# Redesigning a minibinder for SixA, side chain by side chain

The target is the bacterial phosphohistidine phosphatase SixA.

Target sequence: MQQILHIVRHAHASTAEPDEDRPLSQKGERQIDRLCQALRGKSLVAPNEIWHSDLKRAIETAQQLADGLELSAPLKTVDGLRPFDDPIAAAEIVDDSTHDLMVVGHEPNLSSLAAHLITGMQTLECVVFQKASILCLKRLKVGPQATPWQIEWHLHHRLFK

Starting minibinder: MDDDEASDIKEHNMAVLVYQVSPLEALEIVRKELEESKKEGSNPDFIEFLESLEKFLEKRANQ

Every structure and binding outcome described here comes from computational prediction, not from measurement.

## 1. H12Y

The starting design is our first template, the best design so far. Its H12, in helix 1, rests against target V128 and is replaced by tyrosine. In the model, this appears to impair binding.

The mutant cannot be placed on SixA with confidence, so its contacts are unknown. The longer aromatic side chain may fit poorly here.

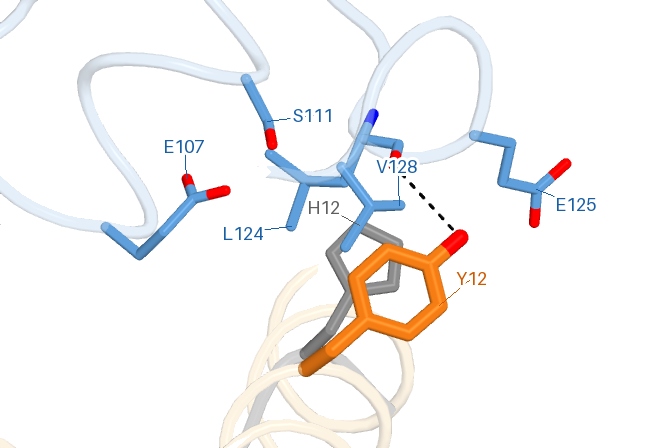
H12Y, with the old side chain in gray, the new one in orange, and target residues including L124, E125 and V128 in blue. Only one of the repeated predictions is pictured each time, with dashes for its possible hydrogen bonds; only those that persist from model to model count as bonds in the text.

## 2. E5R+D45A

Binder E5 forms a salt bridge with target R158, while binder D45, in helix 3, hydrogen-bonds to the target's own H12. Following these replacements, SixA is predicted to be bound far worse than by the template.

No reliable complex emerges. Arginine could repel target R158, and alanine's side chain cannot hydrogen-bond, so either change might be responsible.

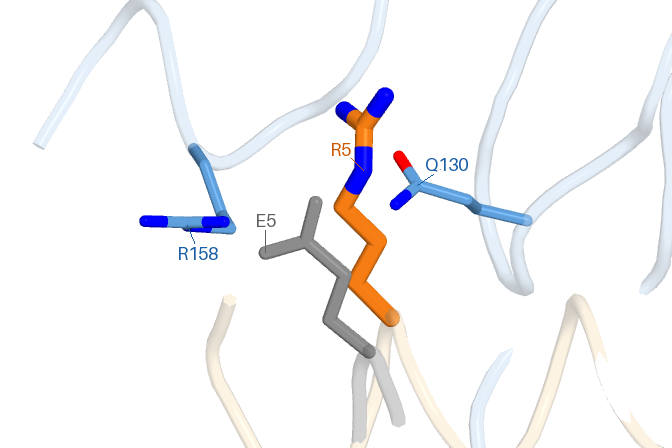
E5R, shown with target Q130 and R158.

## 3. D8Y

In helix 1, binder D8 makes salt bridges to target R9 and K131, hydrogen-bonds to the K131 backbone and touches target Q130. For tyrosine here, the model's verdict is impaired binding.

The mutant's placement is uncertain. A bulky, neutral ring is probably a poor substitute for a small carboxylate between positive charges.

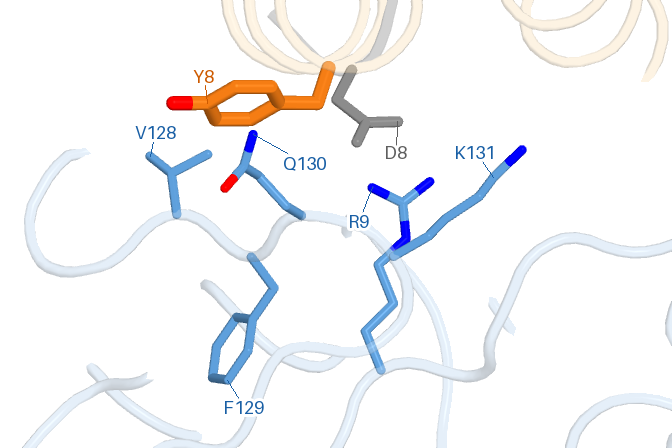
D8Y, shown with target R9, Q130 and K131.

## 4. D4I+E48M

Binder D4, in helix 1, forms a salt bridge with target K27, and binder E48, in helix 3, only grazes target R22. With both made hydrophobic, the prediction is that the binder may well hold SixA less avidly.

The binder shifts position. Its M48 lies against target R22, but I4 hardly reaches target K27. The lost salt bridge may outweigh the new packing, though the two effects cannot be separated.

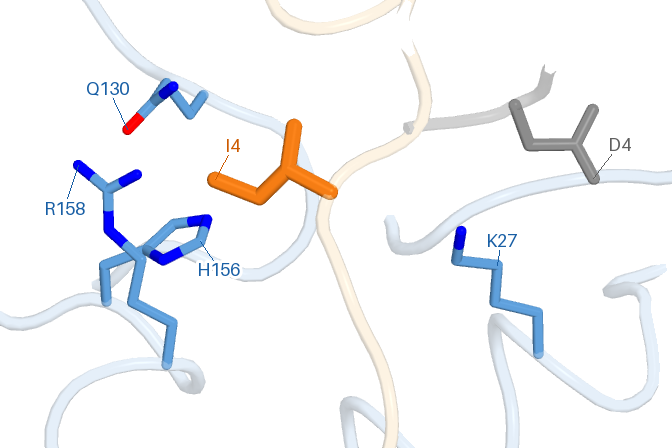
D4I, with the old binder laid onto the new pose, shown with target K27, Q130, H156 and R158.

## 5. D45S+S52K

Both replacements fall in binder helix 3, where D45 hydrogen-bonds to target H12 and S52 touches target F84. When the pair is modeled, the complex is destabilized.

There is no dependable arrangement to inspect. Removing an acid and adding a lysine makes the helix more positive, which may suit the surface around target R22 poorly.

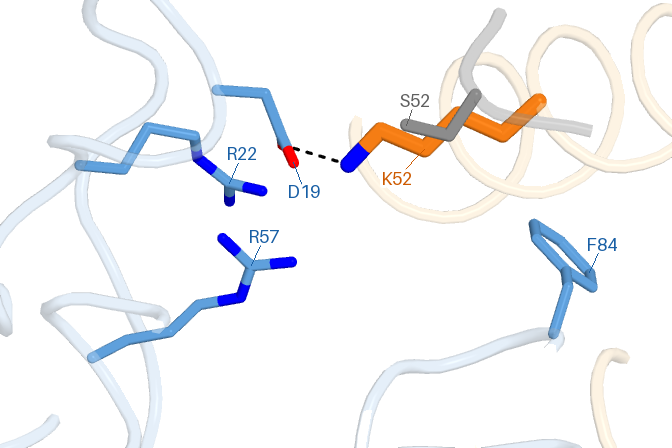
S52K, shown with target D19, R22, R57 and F84.

## 6. E5K+V16I

Back in helix 1, binder E5 pairs with target R158, and binder V16 sits against target E125. With lysine and isoleucine in their places, the predicted association seems to deteriorate sharply.

The model settles on no convincing binding mode. Both mutants that reverse the charge at position 5 fare very badly, which suggests repulsion from target R158, but each also carries another replacement.

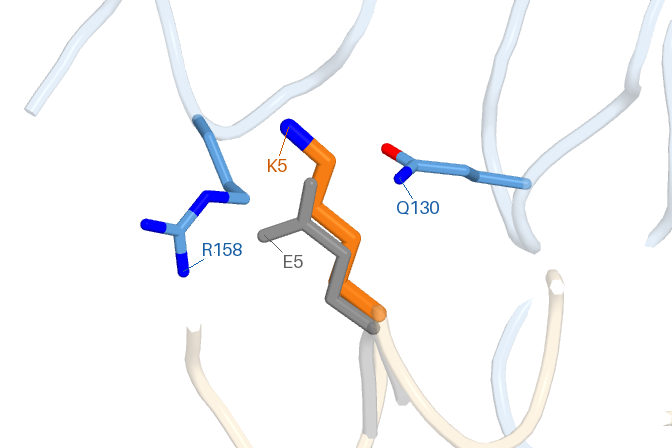
E5K, shown with target Q130 and R158.

## 7. E48Y

Binder E48, with its glancing contact to target R22, now changes alone. The modeled tyrosine appears to enhance binding.

Y48 lies against target T15 and R22 and hydrogen-bonds to the backbone of target A16. Nearby, binder D45 gains packing and a salt bridge with target K131. Tyrosine probably suits this polar patch because it combines a broad ring with a hydroxyl group. This mutant becomes the template.

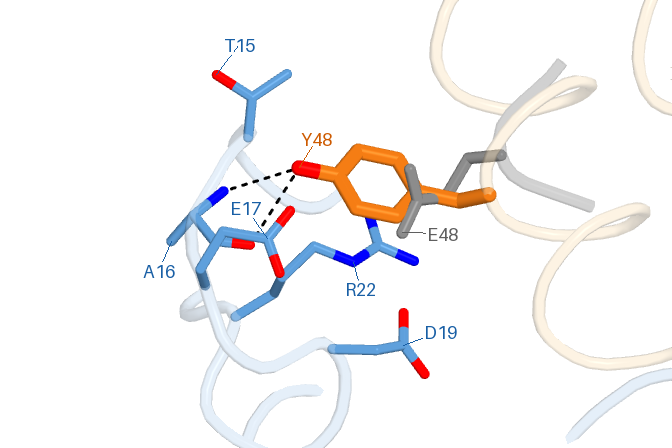
E48Y, shown with target T15, A16, D19 and R22.

## 8. E11Y

Binder E11 sits a helical turn from D8 and likewise forms salt bridges with target R9 and K131. Following its replacement by tyrosine, SixA is expected to be bound far worse than by the template.

The prediction gives no trustworthy placement. As with D8Y, the likely trouble is a large neutral ring where the target's basic residues favor an acid.

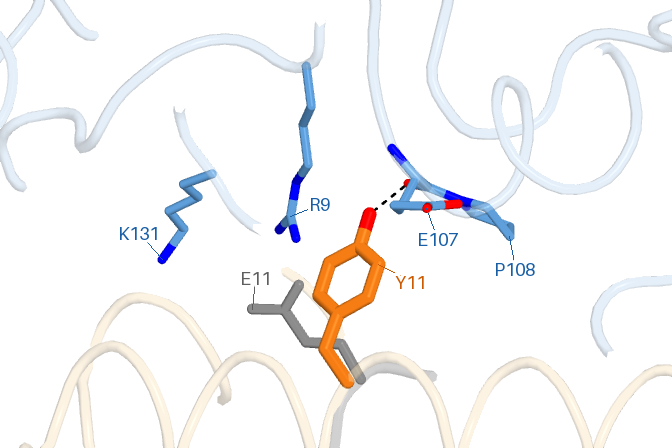
E11Y, shown with target R9, E107, P108 and K131.

## 9. V16K+L53F

In the current template, binder V16 touches target L124 and E125, and binder L53, in helix 3, leans on target F84. The model's output for this pair is improved binding.

K16 keeps the contact with target L124 and forms a salt bridge with E125, while F53 meets target F84 with an aromatic ring. Charge pairing and fuller packing are both plausible benefits, and this mutant cannot tell them apart. Both replacements join E48Y in the template.

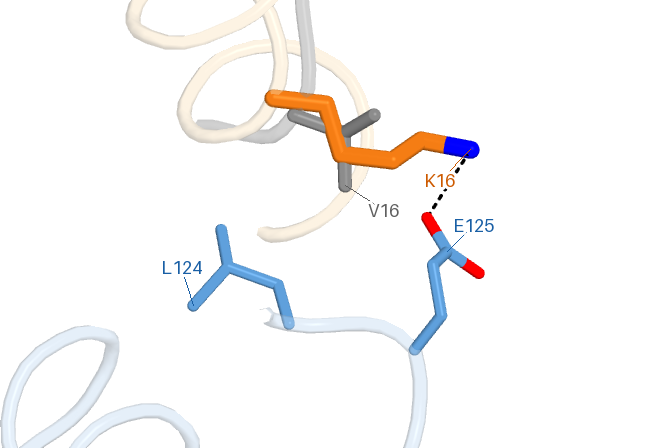
V16K, shown with target L124 and E125.

## 10. Y48L

Binder Y48 now contacts target T15, D19 and R22, and hydrogen-bonds to the backbone of target A16. With leucine there, the modeled binder may well grip SixA less avidly.

Of those partners, L48 keeps only T15. Binder D45 also loses its salt bridge to target K131, although binder D4 gains packing against target K27. Leucine presumably lacks the reach to cover the patch, and it has no hydroxyl to offer.

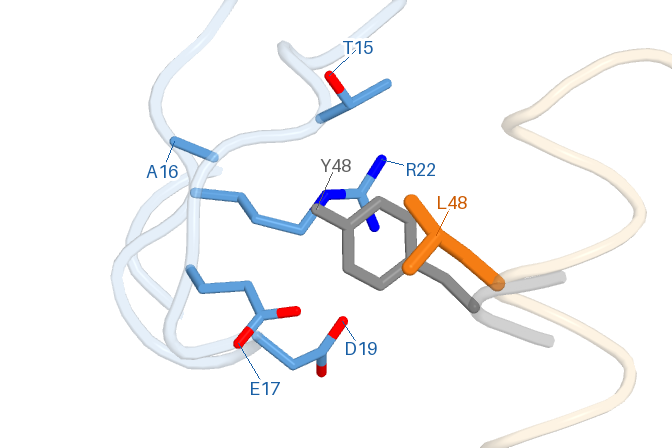
Y48L, shown with target T15, A16, D19 and R22.

## 11. A15I

The small A15 of binder helix 1 nestles against target P108. When isoleucine is modeled in its place, the complex is strongly destabilized.

I15 touches both P108 and L124 of the target, and binder D4, D8 and H12 gain contacts too. Helix 3, however, loses its P44 contact with target T15, its D45 salt bridge to target K131 and its F49 contact with target F84. Extra bulk at position 15 may stop the two helices from seating together.

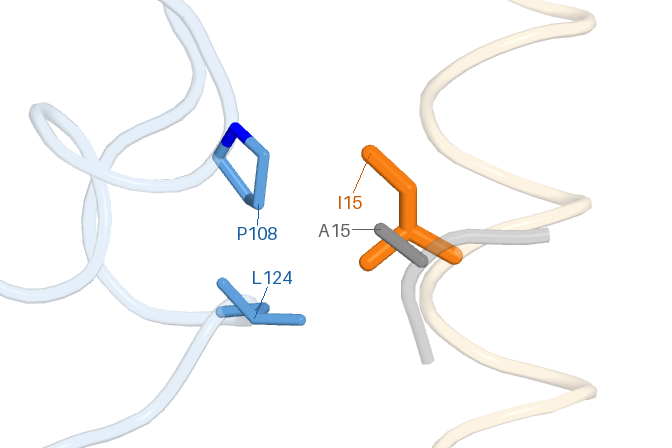
A15I, shown with target P108 and L124.

## 12. H12W+F56M

Binder H12 lies against target L124 and V128, and binder F56, in helix 3, against target F84. With tryptophan and methionine, the computed association seems to deteriorate.

W12 keeps the histidine's partners, adds target E125 and hydrogen-bonds to the backbone of target L124. M56 still touches target F84, and binder Y19 gains a hydrogen bond to target S112, but binder K16 loses its salt bridge to target E125. The cost could lie in that broken pair or in the missing ring at position 56.

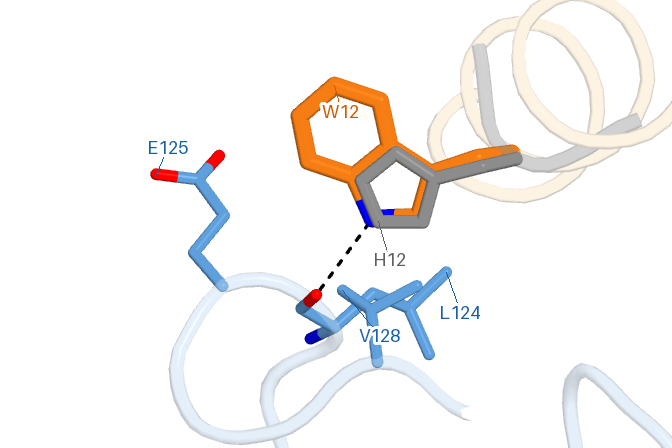
H12W, shown with target L124, E125 and V128.

## 13. F56H

Here binder F56, a partner of target F84, changes alone to the smaller, more polar histidine. The model reports impaired binding.

H56 still meets target F84, and binder D8, H12 and K16 gain interactions with target Q130, L124 and E125, respectively. The contacts therefore do not explain the result. Perhaps target F84 is better matched by a nonpolar ring.

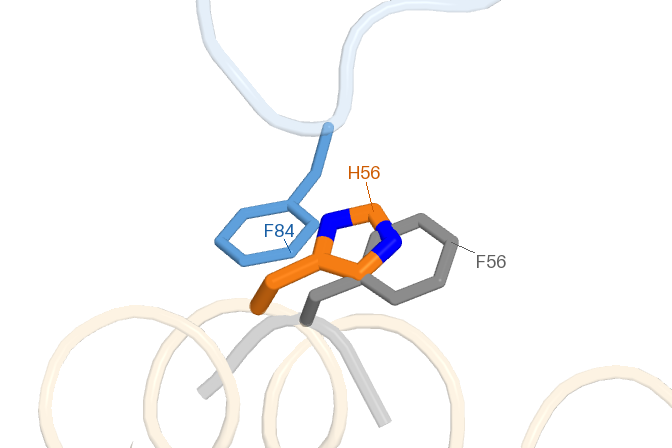
F56H, shown with target F84.

## 14. Y48N

Asparagine replaces binder Y48, which spans target T15, D19 and R22 and bonds to the A16 backbone. With this change, the prediction suggests, the binder may well bind far less avidly.

N48 only brushes target D19 and R22. Binder D45 loses its salt bridge to target K131, while binder D4 and D8 gain some packing. Polarity alone seems insufficient: a short amide apparently cannot reach what tyrosine does.

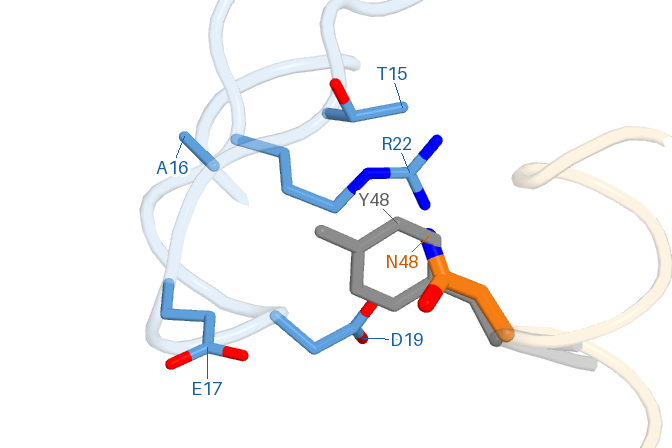
Y48N, shown with target T15, A16, D19 and R22.

## 15. F53I

Binder F53 presents its ring to target F84. When isoleucine is modeled there, the complex is greatly destabilized.

I53 still touches target F84, but binder F49 no longer does, and the salt bridge from binder D45 to target K131 disappears. Binder D8 gains a contact with target Q130. A smaller side chain that branches next to the backbone may support the aromatic cluster poorly.

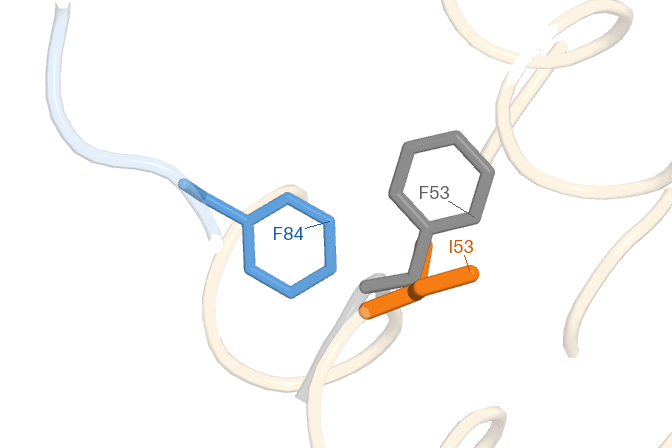
F53I, shown with target F84.

## 16. S52F

Binder S52, which scarcely reaches target F84 in this template, becomes phenylalanine. Following this replacement, SixA is predicted to be bound much worse.

F52 contacts target D19, P83 and F84, and binder D8 and H12 add interactions. Yet binder P44 leaves target T15, and binder D45 loses its salt bridges to target R22 and K131. The ring may act as a wedge that displaces the start of helix 3.

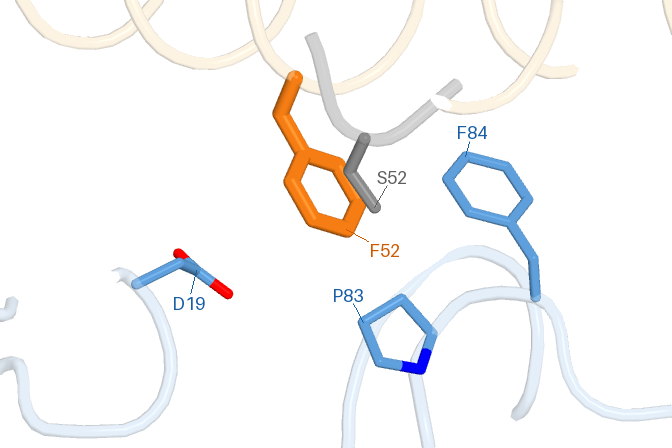
S52F, shown with target D19, P83 and F84.

## 17. F53V

Valine now takes the place of binder F53 opposite target F84. The computed result is severely impaired binding.

V53 keeps that contact, and binder D8 and H12 again add interactions, but binder P44 parts from target T15. Isoleucine and valine disturb different contacts with similar outcomes, so the common cause is probably the exchange of a broad ring for a short, branched side chain.

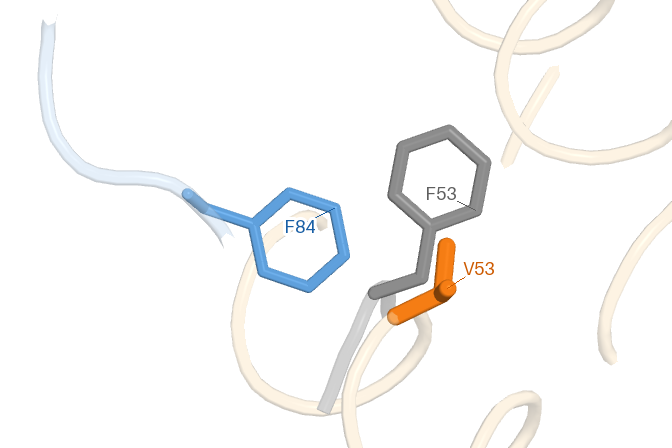
F53V, shown with target F84.

## 18. H12R

Binder H12, resting on target L124 and V128, is replaced by arginine. With this change, the predicted association seems to improve.

R12 retains only the contact with target V128. Binder E11 loses its salt bridge to target R9, and binder K16 no longer touches target L124, so the contacts do not account for the gain. A flexible, positive side chain may suit the area near target E125 better than a large aromatic one, although R12 forms no salt bridge. The replacement is kept.

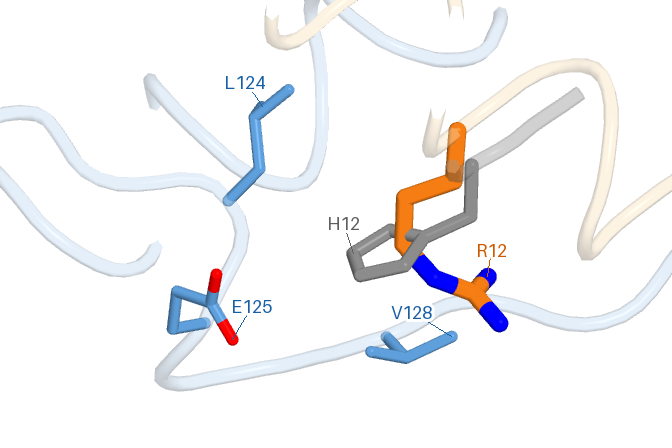
H12R, shown with target L124, E125 and V128.

## What SixA wants from a binder

The best design carries H12R+V16K+E48Y+L53F. It is predicted to bind far better than the starting design, and its interface is modeled with confidence.

Final sequence: MDDDEASDIKERNMAKLVYQVSPLEALEIVRKELEESKKEGSNPDFIYFLESFEKFLEKRANQ

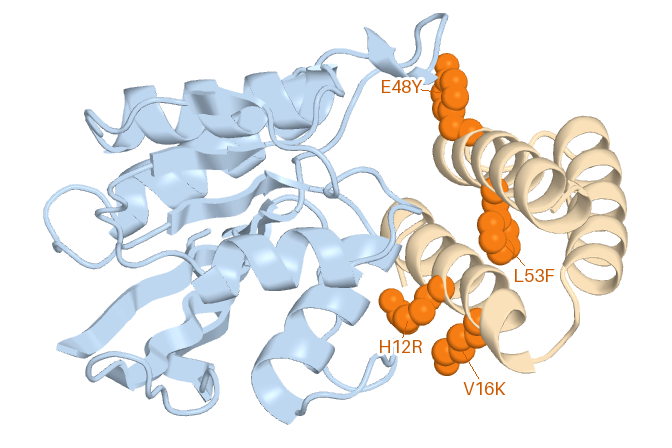
The final complex, with the target in pale blue, the binder in pale orange and the side chains that differ from the start as orange spheres.

Along binder helix 1, the predictions favor complementary charges: D4 for target K27, D8 for target R9 and K131, and K16 for target E125. They prefer arginine at position 12, against target V128, and a small alanine at 15, against target P108. Binder Y19 adds contact with target L124. The acids at 5 and 11 also look worth keeping, although neither forms a salt bridge in the final model.

Along helix 3, they favor aromatic rings. Binder F49, F53 and F56 gather around target F84, while Y48 covers target T15, D19 and R22 and hydrogen-bonds to the A16 backbone. At the start of that helix, binder P44 meets target T15, and binder D45 pairs with target R22 and K131.

The predictions argue against removing acids that face the target's basic residues, shrinking the rings at 48 and 53, putting a polar ring at 56, or adding bulk at 15 and 52. At those last two positions, a larger side chain gains contacts of its own while the modeled interface loses others, so each replacement is best judged across the whole binding surface.